# Side-chain swaps in a nanobody against a gamma-glutamylcyclotransferase family protein

Our target is a gamma-glutamylcyclotransferase family protein.

Target sequence: MTSDLLFVYGTLMRGFDHPMAKLLAGNADFLAEAQCRGRLYLVKHYPGLVRSDDAADIVHGELFRLRARDAMLDEFDMYEACGEGFPPPTEYVREMLPVRLADGSISEAWTYLYNWPVTDLPRIASGRFLEH

Starting nanobody, numbered sequentially along the chain: QVQLQESGGGLVQAGGSLRLSCTTSGRTSSIYLSSWFRQAPGEEREFVGAITKKYGVTYYADSVKGRFTISRDNAKNTFYLQMNSLKTEDTAVYYCAAAPGGRPYPRPEKHDYWGQGTQVTVSS

A model of the two together, with the target as the first chain:
């Protein structure tokens, strides 16, 4: 069974005055704050997450359960202009990523990963988009 | 191919209202983002607002928030710009545009399809 969990780490998180954050809040249930192994970069006014093997690289975000999973993932794919119908390499790709909750449990969640080069982008060293 | 046609432009007094329509035809199922732009003489084309296909999420430029409303009628393959409390600085050629995806505040070059434009003139 494909996961109905979505991990968000940027402008889709609770507290943002953003139309797509409001859409997520109205069509999903917030489950928990969570974290993943990765690096966070600033892409103009929004963040990009890149995977990392380094245990010190932590990104903080929020875990949601989508009510109408396929419809919501299609909507976010269109918003991020990724997936079928968009010429690769797309700026973001949607992948499953292990995320860790406060109790130490691991869940697999859909995540939009940044897919362009990051060499010229500032790193958000804290791993927290809200504090950058 | 997608074709877009604006209608409803014209002359209106300041403080008045006007509704623009954009009728789409062709492969309309491939459109995610439906947008309005405007261009005043000697200026660059400026984002006005947009609406997404499925959930109808709307976005507006700060200069028009609270005065303009975007809506759509999927049965007619048409989306609208309702303009209220019009000001002389709203005078411009208004264009509708469409894209298969993307974030709505991106620049005009992110839209694949454009209408021919309709003139809106707001007199004092």
């Amino acid at each position: 069974m494909t996961s109905d969990l979505l991990f968000v780490y940027g402008t889709l998180m609770r507290g943002f005055d953003h139309p797509m954050a409001k859409l997520l809040a109205g069509n999903a249930d917030f489950l928990a704050e969570a974290q993943c192994r990765g690096r966070l970069y600033l892409v103009k006014h929004y963040p990009g997450l890149v995977r990392s093997d380094d245990a010190a690289d932590i990104v903080h975000g929020e875990l949601f359960r989508l009510r109408a999973r396929d419809a919501m993932l299609d909507e976010f794919d269109m918003y991020e202009a990724c997936g079928e119908g968009f010429p690769p390499p797309t700026e973001y790709v949607r992948e499953m990523l292990p995320v860790r909750l406060a109790d130490g449990s691991i869940s697999e969640a859909w995540t939009y990963l940044y897919n362009w080069p990051v060499t010229d982008l500032p790193r958000i060293a804290s791993g927290r988009f809200l504090e950058h | 191919q997608v074709q877009l046609q604006e209608s409803g432009g014209g002359l209106v007094q300041a403080g008045g209202s006007l509704r623009l329509s954009c009728t789409t035809s062709g492969r309309t199922s491939s459109i995610y983002l439906s947008s309005w732009f405007r261009q005043a003489p000697g200026e660059e084309r400026e984002f006005v607002g947009a609406i997404t296909k499925k959930y109808g999420v709307t976005y507006y430029a700060d200069s028009v928030k609270g005065r303009f409303t975007i809506s759509r009628d999927n049965a007619k393959n048409t989306f609208y710009l309702q303009m209220n409390s019009l000001k002389t600085e709203d005078t411009a050629v208004y264009y509708c545009a469409a894209a298969p995806g993307g974030r709505p505040y991106p620049r005009p070059e992110k839209h694949d399809y454009w209408g021919q434009g309709t003139q809106v003139t707001v007199s004092s």

Every structure here, and every call on whether binding rises, falls or holds, is computed rather than measured.

## Pro104His

We look first at Pro104His, and the predicted call is enhanced binding. In the binder's CDR3 loop, proline rests against target Tyr79. Histidine trades that contact for a hydrogen bond to target Glu91, which proline cannot donate.

Nearby, binder Gly102 gains a backbone hydrogen bond with target Tyr79, and binder Arg103 settles against target Glu80 and Tyr92, so the benefit may be spread along the loop. This becomes our working design, the one we build on.

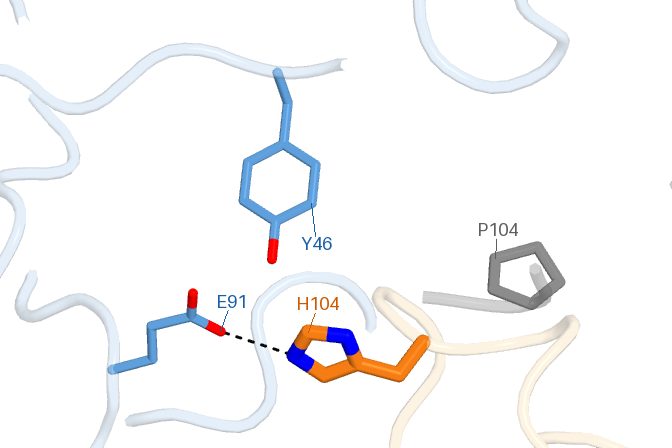
Pro104His near target Tyr46 and Glu91, with the old binder laid onto the new pose, the old side chain gray, the new one orange and target residues blue. Dashes in these pictures mark polar contacts in a single prediction; the description keeps to bonds found in a majority of the models.

## Val57Trp

We evaluate Val57Trp, which is predicted to hurt binding badly. This CDR2 valine sits against target Pro19, Met20 and Leu23, a hydrophobic patch on a helix. With tryptophan, no reliable pose emerges, perhaps because the large ring cannot fit. We keep valine.

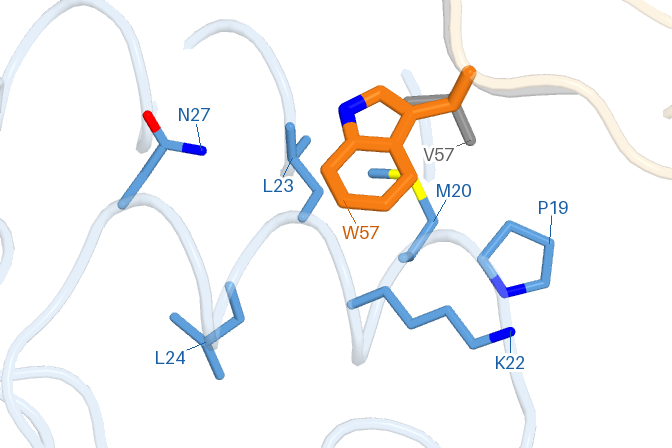
Val57Trp laid onto the earlier pose, with target Pro19, Met20, Leu23 and their neighbors.

## Arg103His

Next comes Arg103His, and the computed verdict is a severely impaired binder. In CDR3, arginine lies against target Tyr46, Tyr79, Glu80 and Tyr92, forming a salt bridge with Glu80 and a backbone hydrogen bond with Tyr79. The histidine design cannot be placed with confidence. Shorter and mostly neutral, histidine probably lacks the reach and charge needed here, so arginine stays.

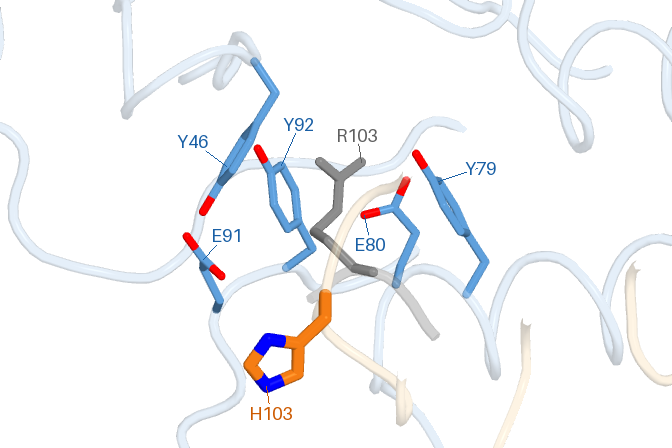
Arg103His among target Tyr46, Tyr79, Glu80, Glu91 and Tyr92.

## Gly56Lys

With Gly56Lys, the modelled association seems to improve. Neither residue at this CDR2 position touches the target consistently, and binder Arg103 even loses its packing against target Glu80, though their salt bridge remains. The contacts do not explain the gain. Lys56 joins His104 in the working design.

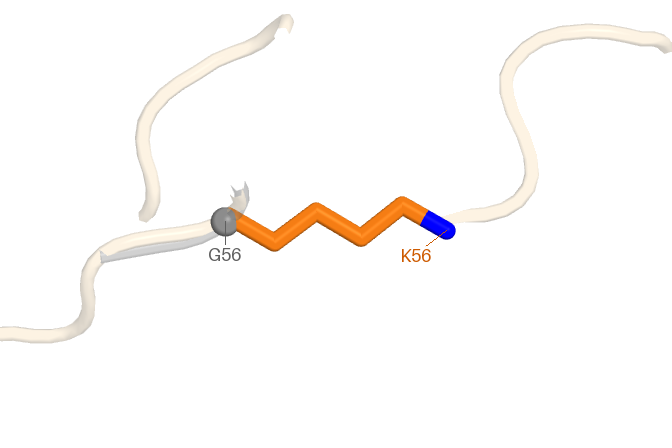
Gly56Lys, with no target residue close enough to draw.

## Val57Trp alongside Lys56

As for Val57Trp on this updated background, the binder ends up binding far worse in the prediction. Valine's fit against target Pro19, Met20 and Leu23 again gives way to an uncertain pose. The neighboring lysine apparently does nothing to accommodate the ring, and we keep valine.

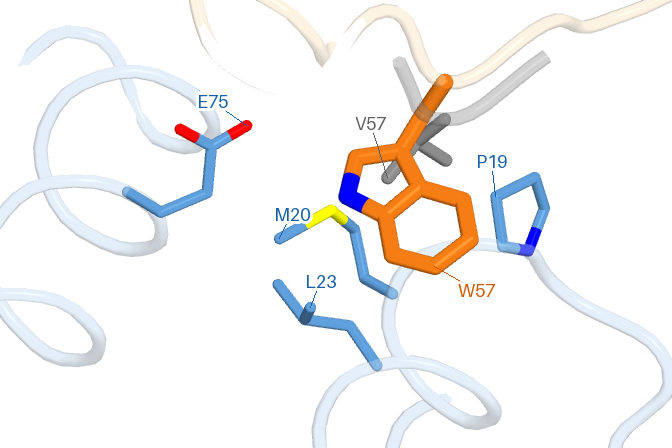
Val57Trp beside target Pro19, Met20, Leu23 and Glu75.

## Arg107Glu

We turn to Arg107Glu, where the prediction is stronger binding. This CDR3 arginine holds a positive charge close to target Lys44, itself positive. Glutamate reverses the charge and forms a salt bridge with that lysine, plausibly turning repulsion into attraction. The working design now carries Gly56Lys/Pro104His/Arg107Glu.

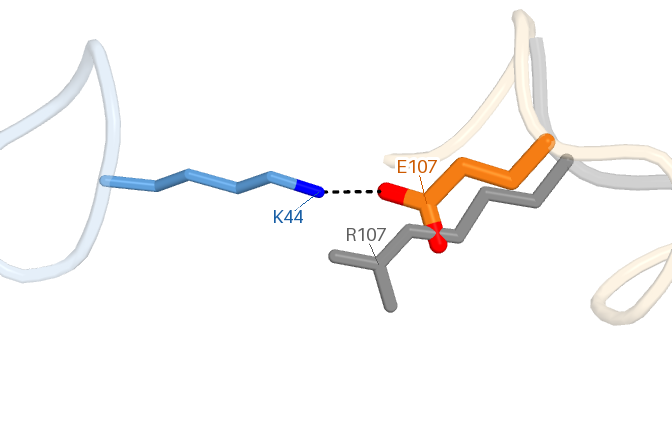
Arg107Glu beside target Lys44.

## Tyr32Ser

We assess Tyr32Ser, which sharply lowers predicted binding. In CDR1, tyrosine hydrogen-bonds to target Glu75 and nestles against Glu75, Met78 and Tyr79. Serine keeps only Met78, and binder Gly102 loses its backbone bond to target Tyr79.

Binder Thr52 picks up a hydrogen bond to target Glu75, and binder Tyr55 reaches target Ala71, but these apparently cannot make up for the missing tyrosine. The swap is dropped.

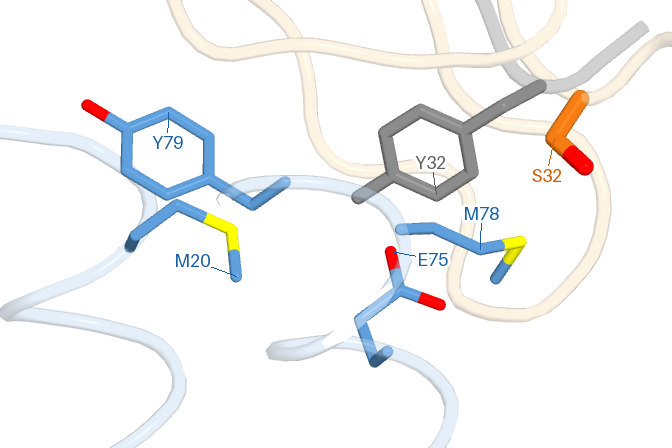
Tyr32Ser with target Met20, Glu75, Met78 and Tyr79.

## Pro100Lys

For Pro100Lys, the computed verdict is an equivalent binder. This CDR3 proline only grazes target Met78 and Phe86, and lysine does the same. There seems to be little contact to lose here, and the new charge finds no partner. The working design keeps proline.

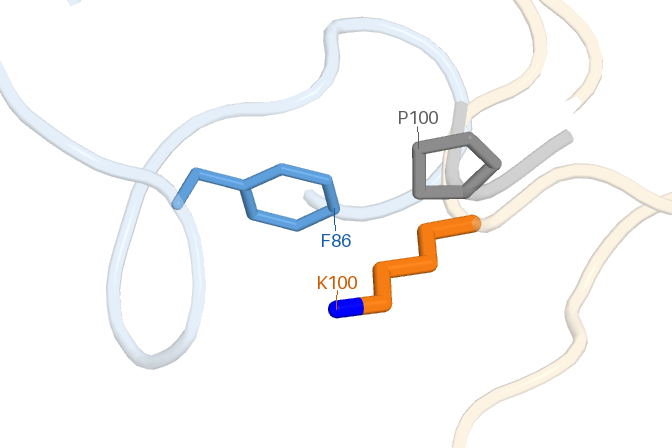
Pro100Lys near target Phe86.

## Tyr55Lys

With Tyr55Lys, the modelled association deteriorates greatly. This CDR2 tyrosine leans on target Leu23, Met72 and Glu75, whereas lysine makes no lasting contact. Binder Lys56 now touches target Glu75, but binder Tyr32 loses its packing against target Glu75 and Tyr79. A flexible, charged chain seems a poor substitute for a broad ring, so tyrosine stays.

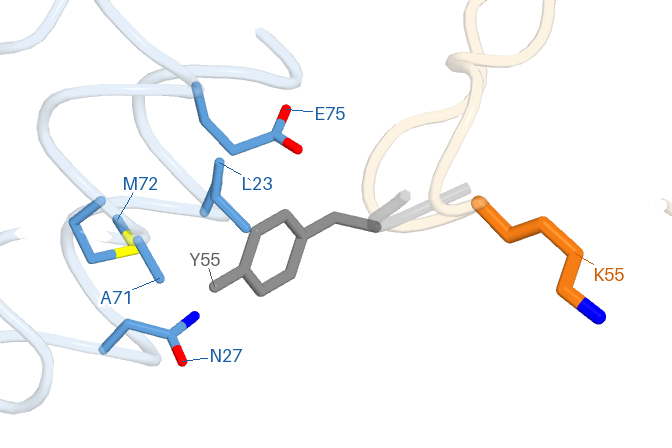
Tyr55Lys with target Leu23, Asn27, Ala71, Met72 and Glu75.

## Val57Tyr

As for Val57Tyr, the design is expected to bind far worse. Where valine meets target Pro19, Met20 and Leu23, tyrosine holds only Leu23, and binder Tyr55 comes away from target Met72. Taken with tryptophan, this suggests that bulky aromatics crowd a spot suited to a compact side chain. We retain valine.

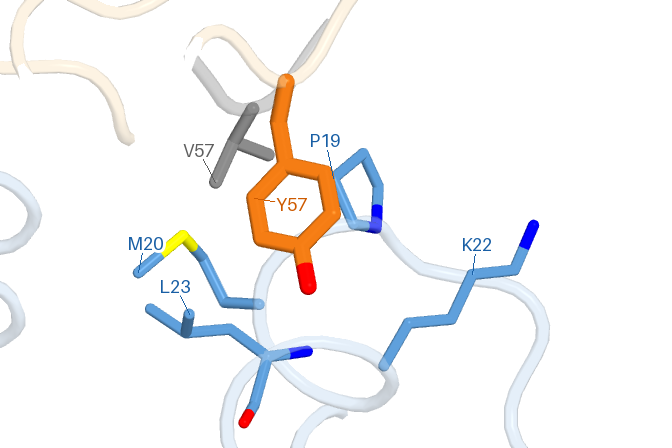
Val57Tyr beside target Pro19, Met20, Lys22 and Leu23.

## Pro100Ala

Now we look at Pro100Ala, and the predicted call is essentially unchanged binding. Proline's light touch on target Met78 and Phe86 becomes firmer contact with Phe86, while binder His104 loses a contact it has with target Tyr46 in the working design. These changes may cancel or simply matter little. We leave the swap behind.

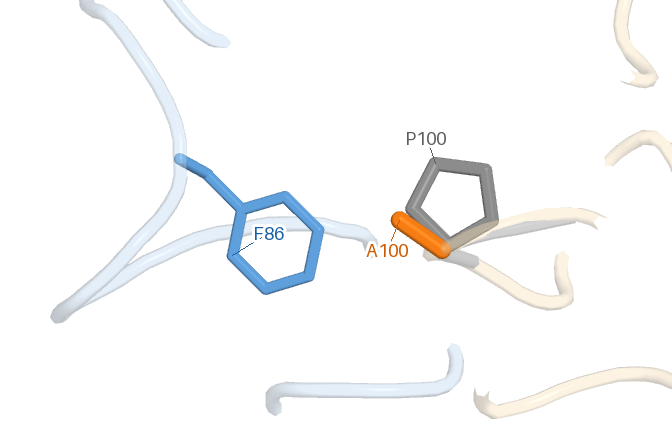
Pro100Ala near target Phe86.

## Leu33Ala

We evaluate Leu33Ala, which does heavy damage to predicted binding. Neither leucine nor alanine at this CDR1 position keeps contact with the target, so the interface offers no explanation. Leucine may support the loop that presents binder Tyr32, though that is only an inference. Leucine stays.

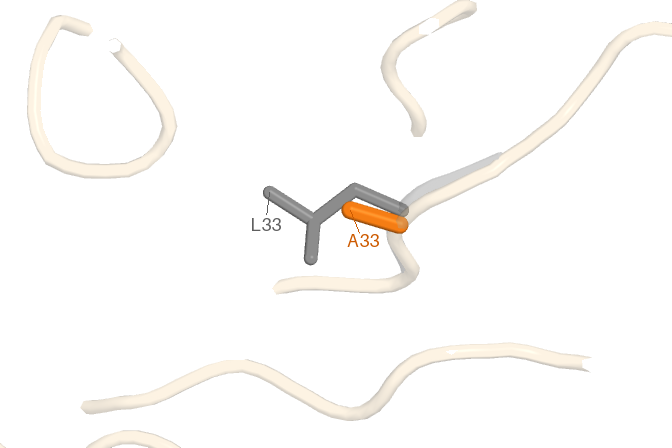
Leu33Ala, with no target residue near enough to show.

## Tyr32Val

Next is Tyr32Val, and the computed verdict is a much weaker binder. Valine touches target Met78 but gives up tyrosine's contacts with Glu75 and Tyr79. The losses spread: binder Tyr55 leaves target Met72, binder Val57 leaves target Met20, and binder Gly102 loses its backbone bond to target Tyr79. Hydrophobicity alone seems insufficient, and we keep tyrosine.

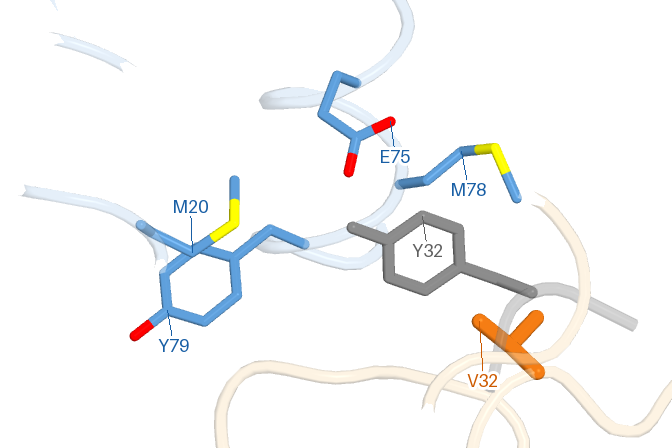
Tyr32Val with target Met20, Glu75, Met78 and Tyr79.

## His104Arg

With His104Arg, the predicted association falls off steeply. Histidine rests on target Tyr46 and hydrogen-bonds to Glu91. Arginine could in principle pair with that glutamate, yet it yields no dependable pose. The site may suit a compact ring better than a long, charged chain, so histidine remains.

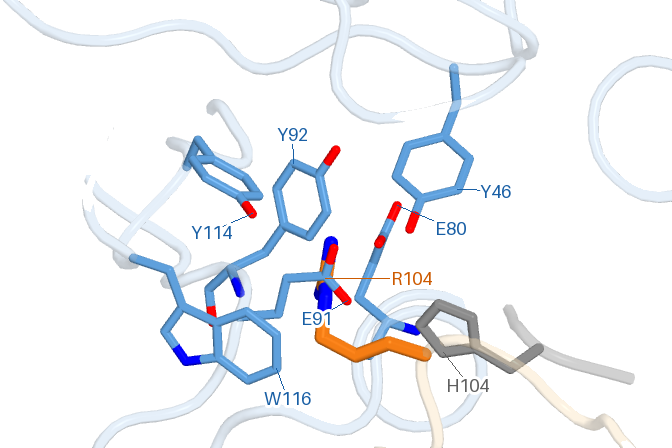
His104Arg laid onto the earlier pose, with target Tyr46, Glu80, Glu91, Tyr92 and their neighbors.

## Tyr32His

As for Tyr32His, the binder ends up far weaker in the prediction. Histidine contacts target Met78 and Phe86 but misses Glu75 and Tyr79, and a new salt bridge from binder Lys54 to target Asp74 does not compensate. Like serine and valine, histidine probably cannot match tyrosine's combination of broad surface and far-reaching hydroxyl. The working design is unchanged.

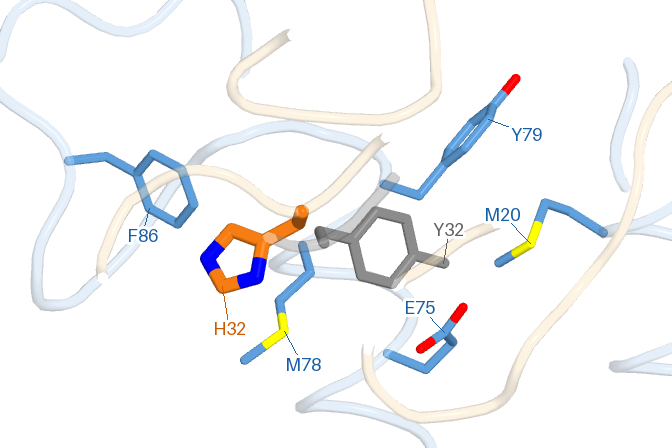
Tyr32His with target Met20, Glu75, Met78, Tyr79 and Phe86.

## Pro100Met

We move to Pro100Met, where the prediction is no real effect on binding. Methionine lies against target Phe86, while proline only brushes it and Met78. The extra hydrophobic contact seems to count for little, perhaps because it is peripheral. Proline stays.

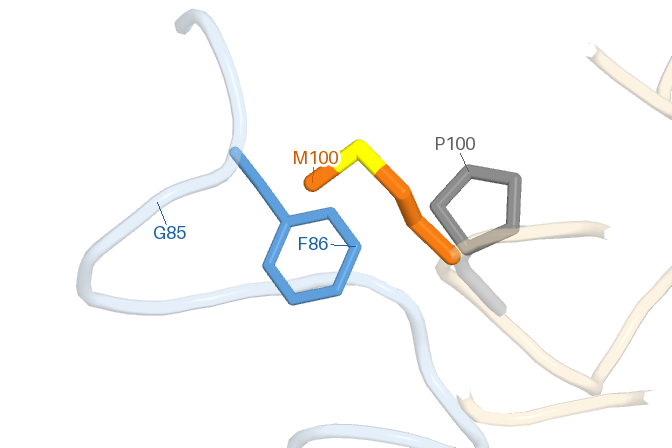
Pro100Met near target Gly85 and Phe86.

## Tyr55Arg

We assess Tyr55Arg, which is predicted to hurt binding severely. Arginine keeps tyrosine's contacts with target Leu23 and Glu75 and adds a salt bridge to Glu75. However, it loses target Met72, and binder Val57 loses target Met20. As with lysine, positive charge apparently cannot replace the ring's fit, so we keep tyrosine.

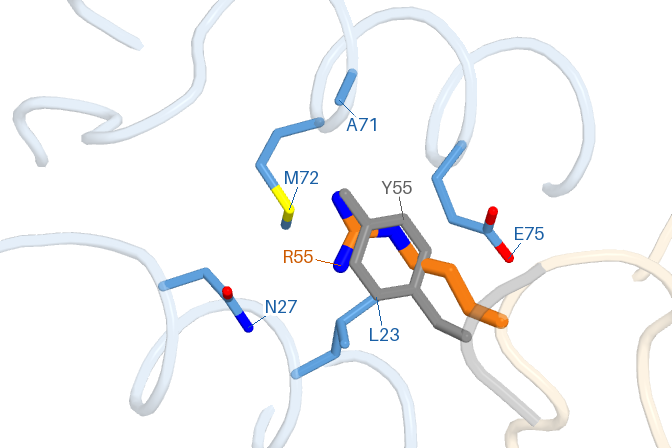
Tyr55Arg with target Leu23, Asn27, Ala71, Met72 and Glu75.

## Pro100Arg

For Pro100Arg, the computed verdict is a comparable binder. Arginine rests against target Phe86, replacing proline's glancing contacts with Met78 and Phe86. Together with lysine, alanine and methionine, it suggests a position indifferent to size and positive charge. We do not carry it forward.

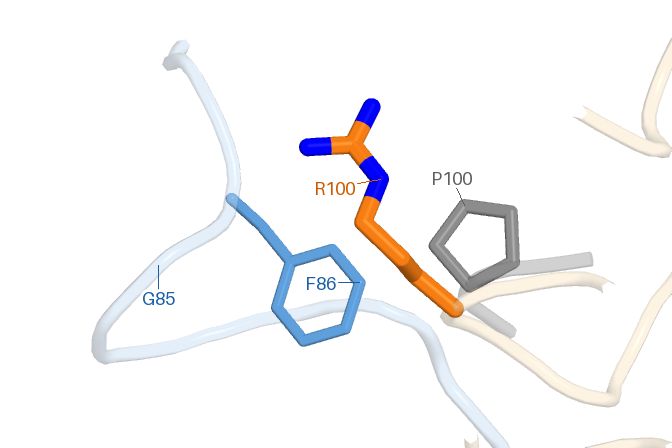
Pro100Arg near target Gly85 and Phe86.

## Gly56Lys/Pro104His/Arg107Glu

The best design in the series is Gly56Lys/Pro104His/Arg107Glu. It is predicted to bind far better than the start, with a confidently modelled interface.

Its sequence: QVQLQESGGGLVQAGGSLRLSCTTSGRTSSIYLSSWFRQAPGEEREFVGAITKKYKVTYYADSVKGRFTISRDNAKNTFYLQMNSLKTEDTAVYYCAAAPGGRHYPEPEKHDYWGQGTQVTVSS

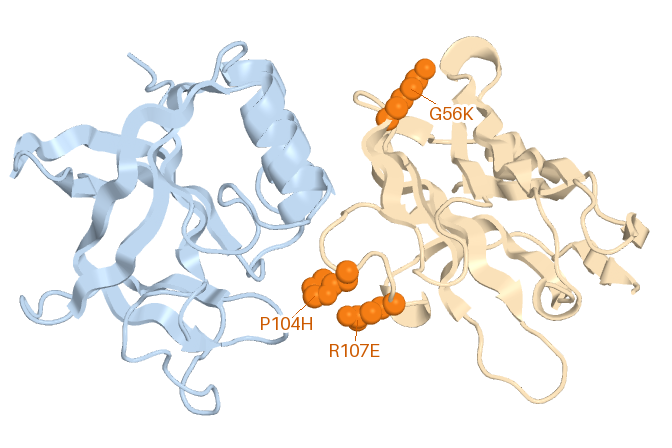
The whole final complex, with the target pale blue, the binder pale orange and the side chains that differ from the start as orange spheres.

So what does this target want? Against its helices, the predictions favor tyrosines at binder positions 32 and 55, the first hydrogen-bonding to target Glu75 and covering Met78 and Tyr79, the second spanning target Leu23, Met72 and Glu75. They favor a compact valine at binder position 57, which shares target Pro19 with binder Tyr59.

In CDR3, where Gly102 bonds to the target's backbone, they favor matched polar partners: binder Arg103 for target Glu80 and the surrounding tyrosines, binder His104 for target Glu91, and binder Glu107 for target Lys44. They also prefer Leu33 and Lys56 in the binder, although neither makes steady contact, while position 100 tolerates every swap tried.

For predicted binding, the things to avoid in the binder are bulky rings at 57, smaller side chains at 32, 33 or 103, and a long, positively charged side chain at 55, 104 or 107.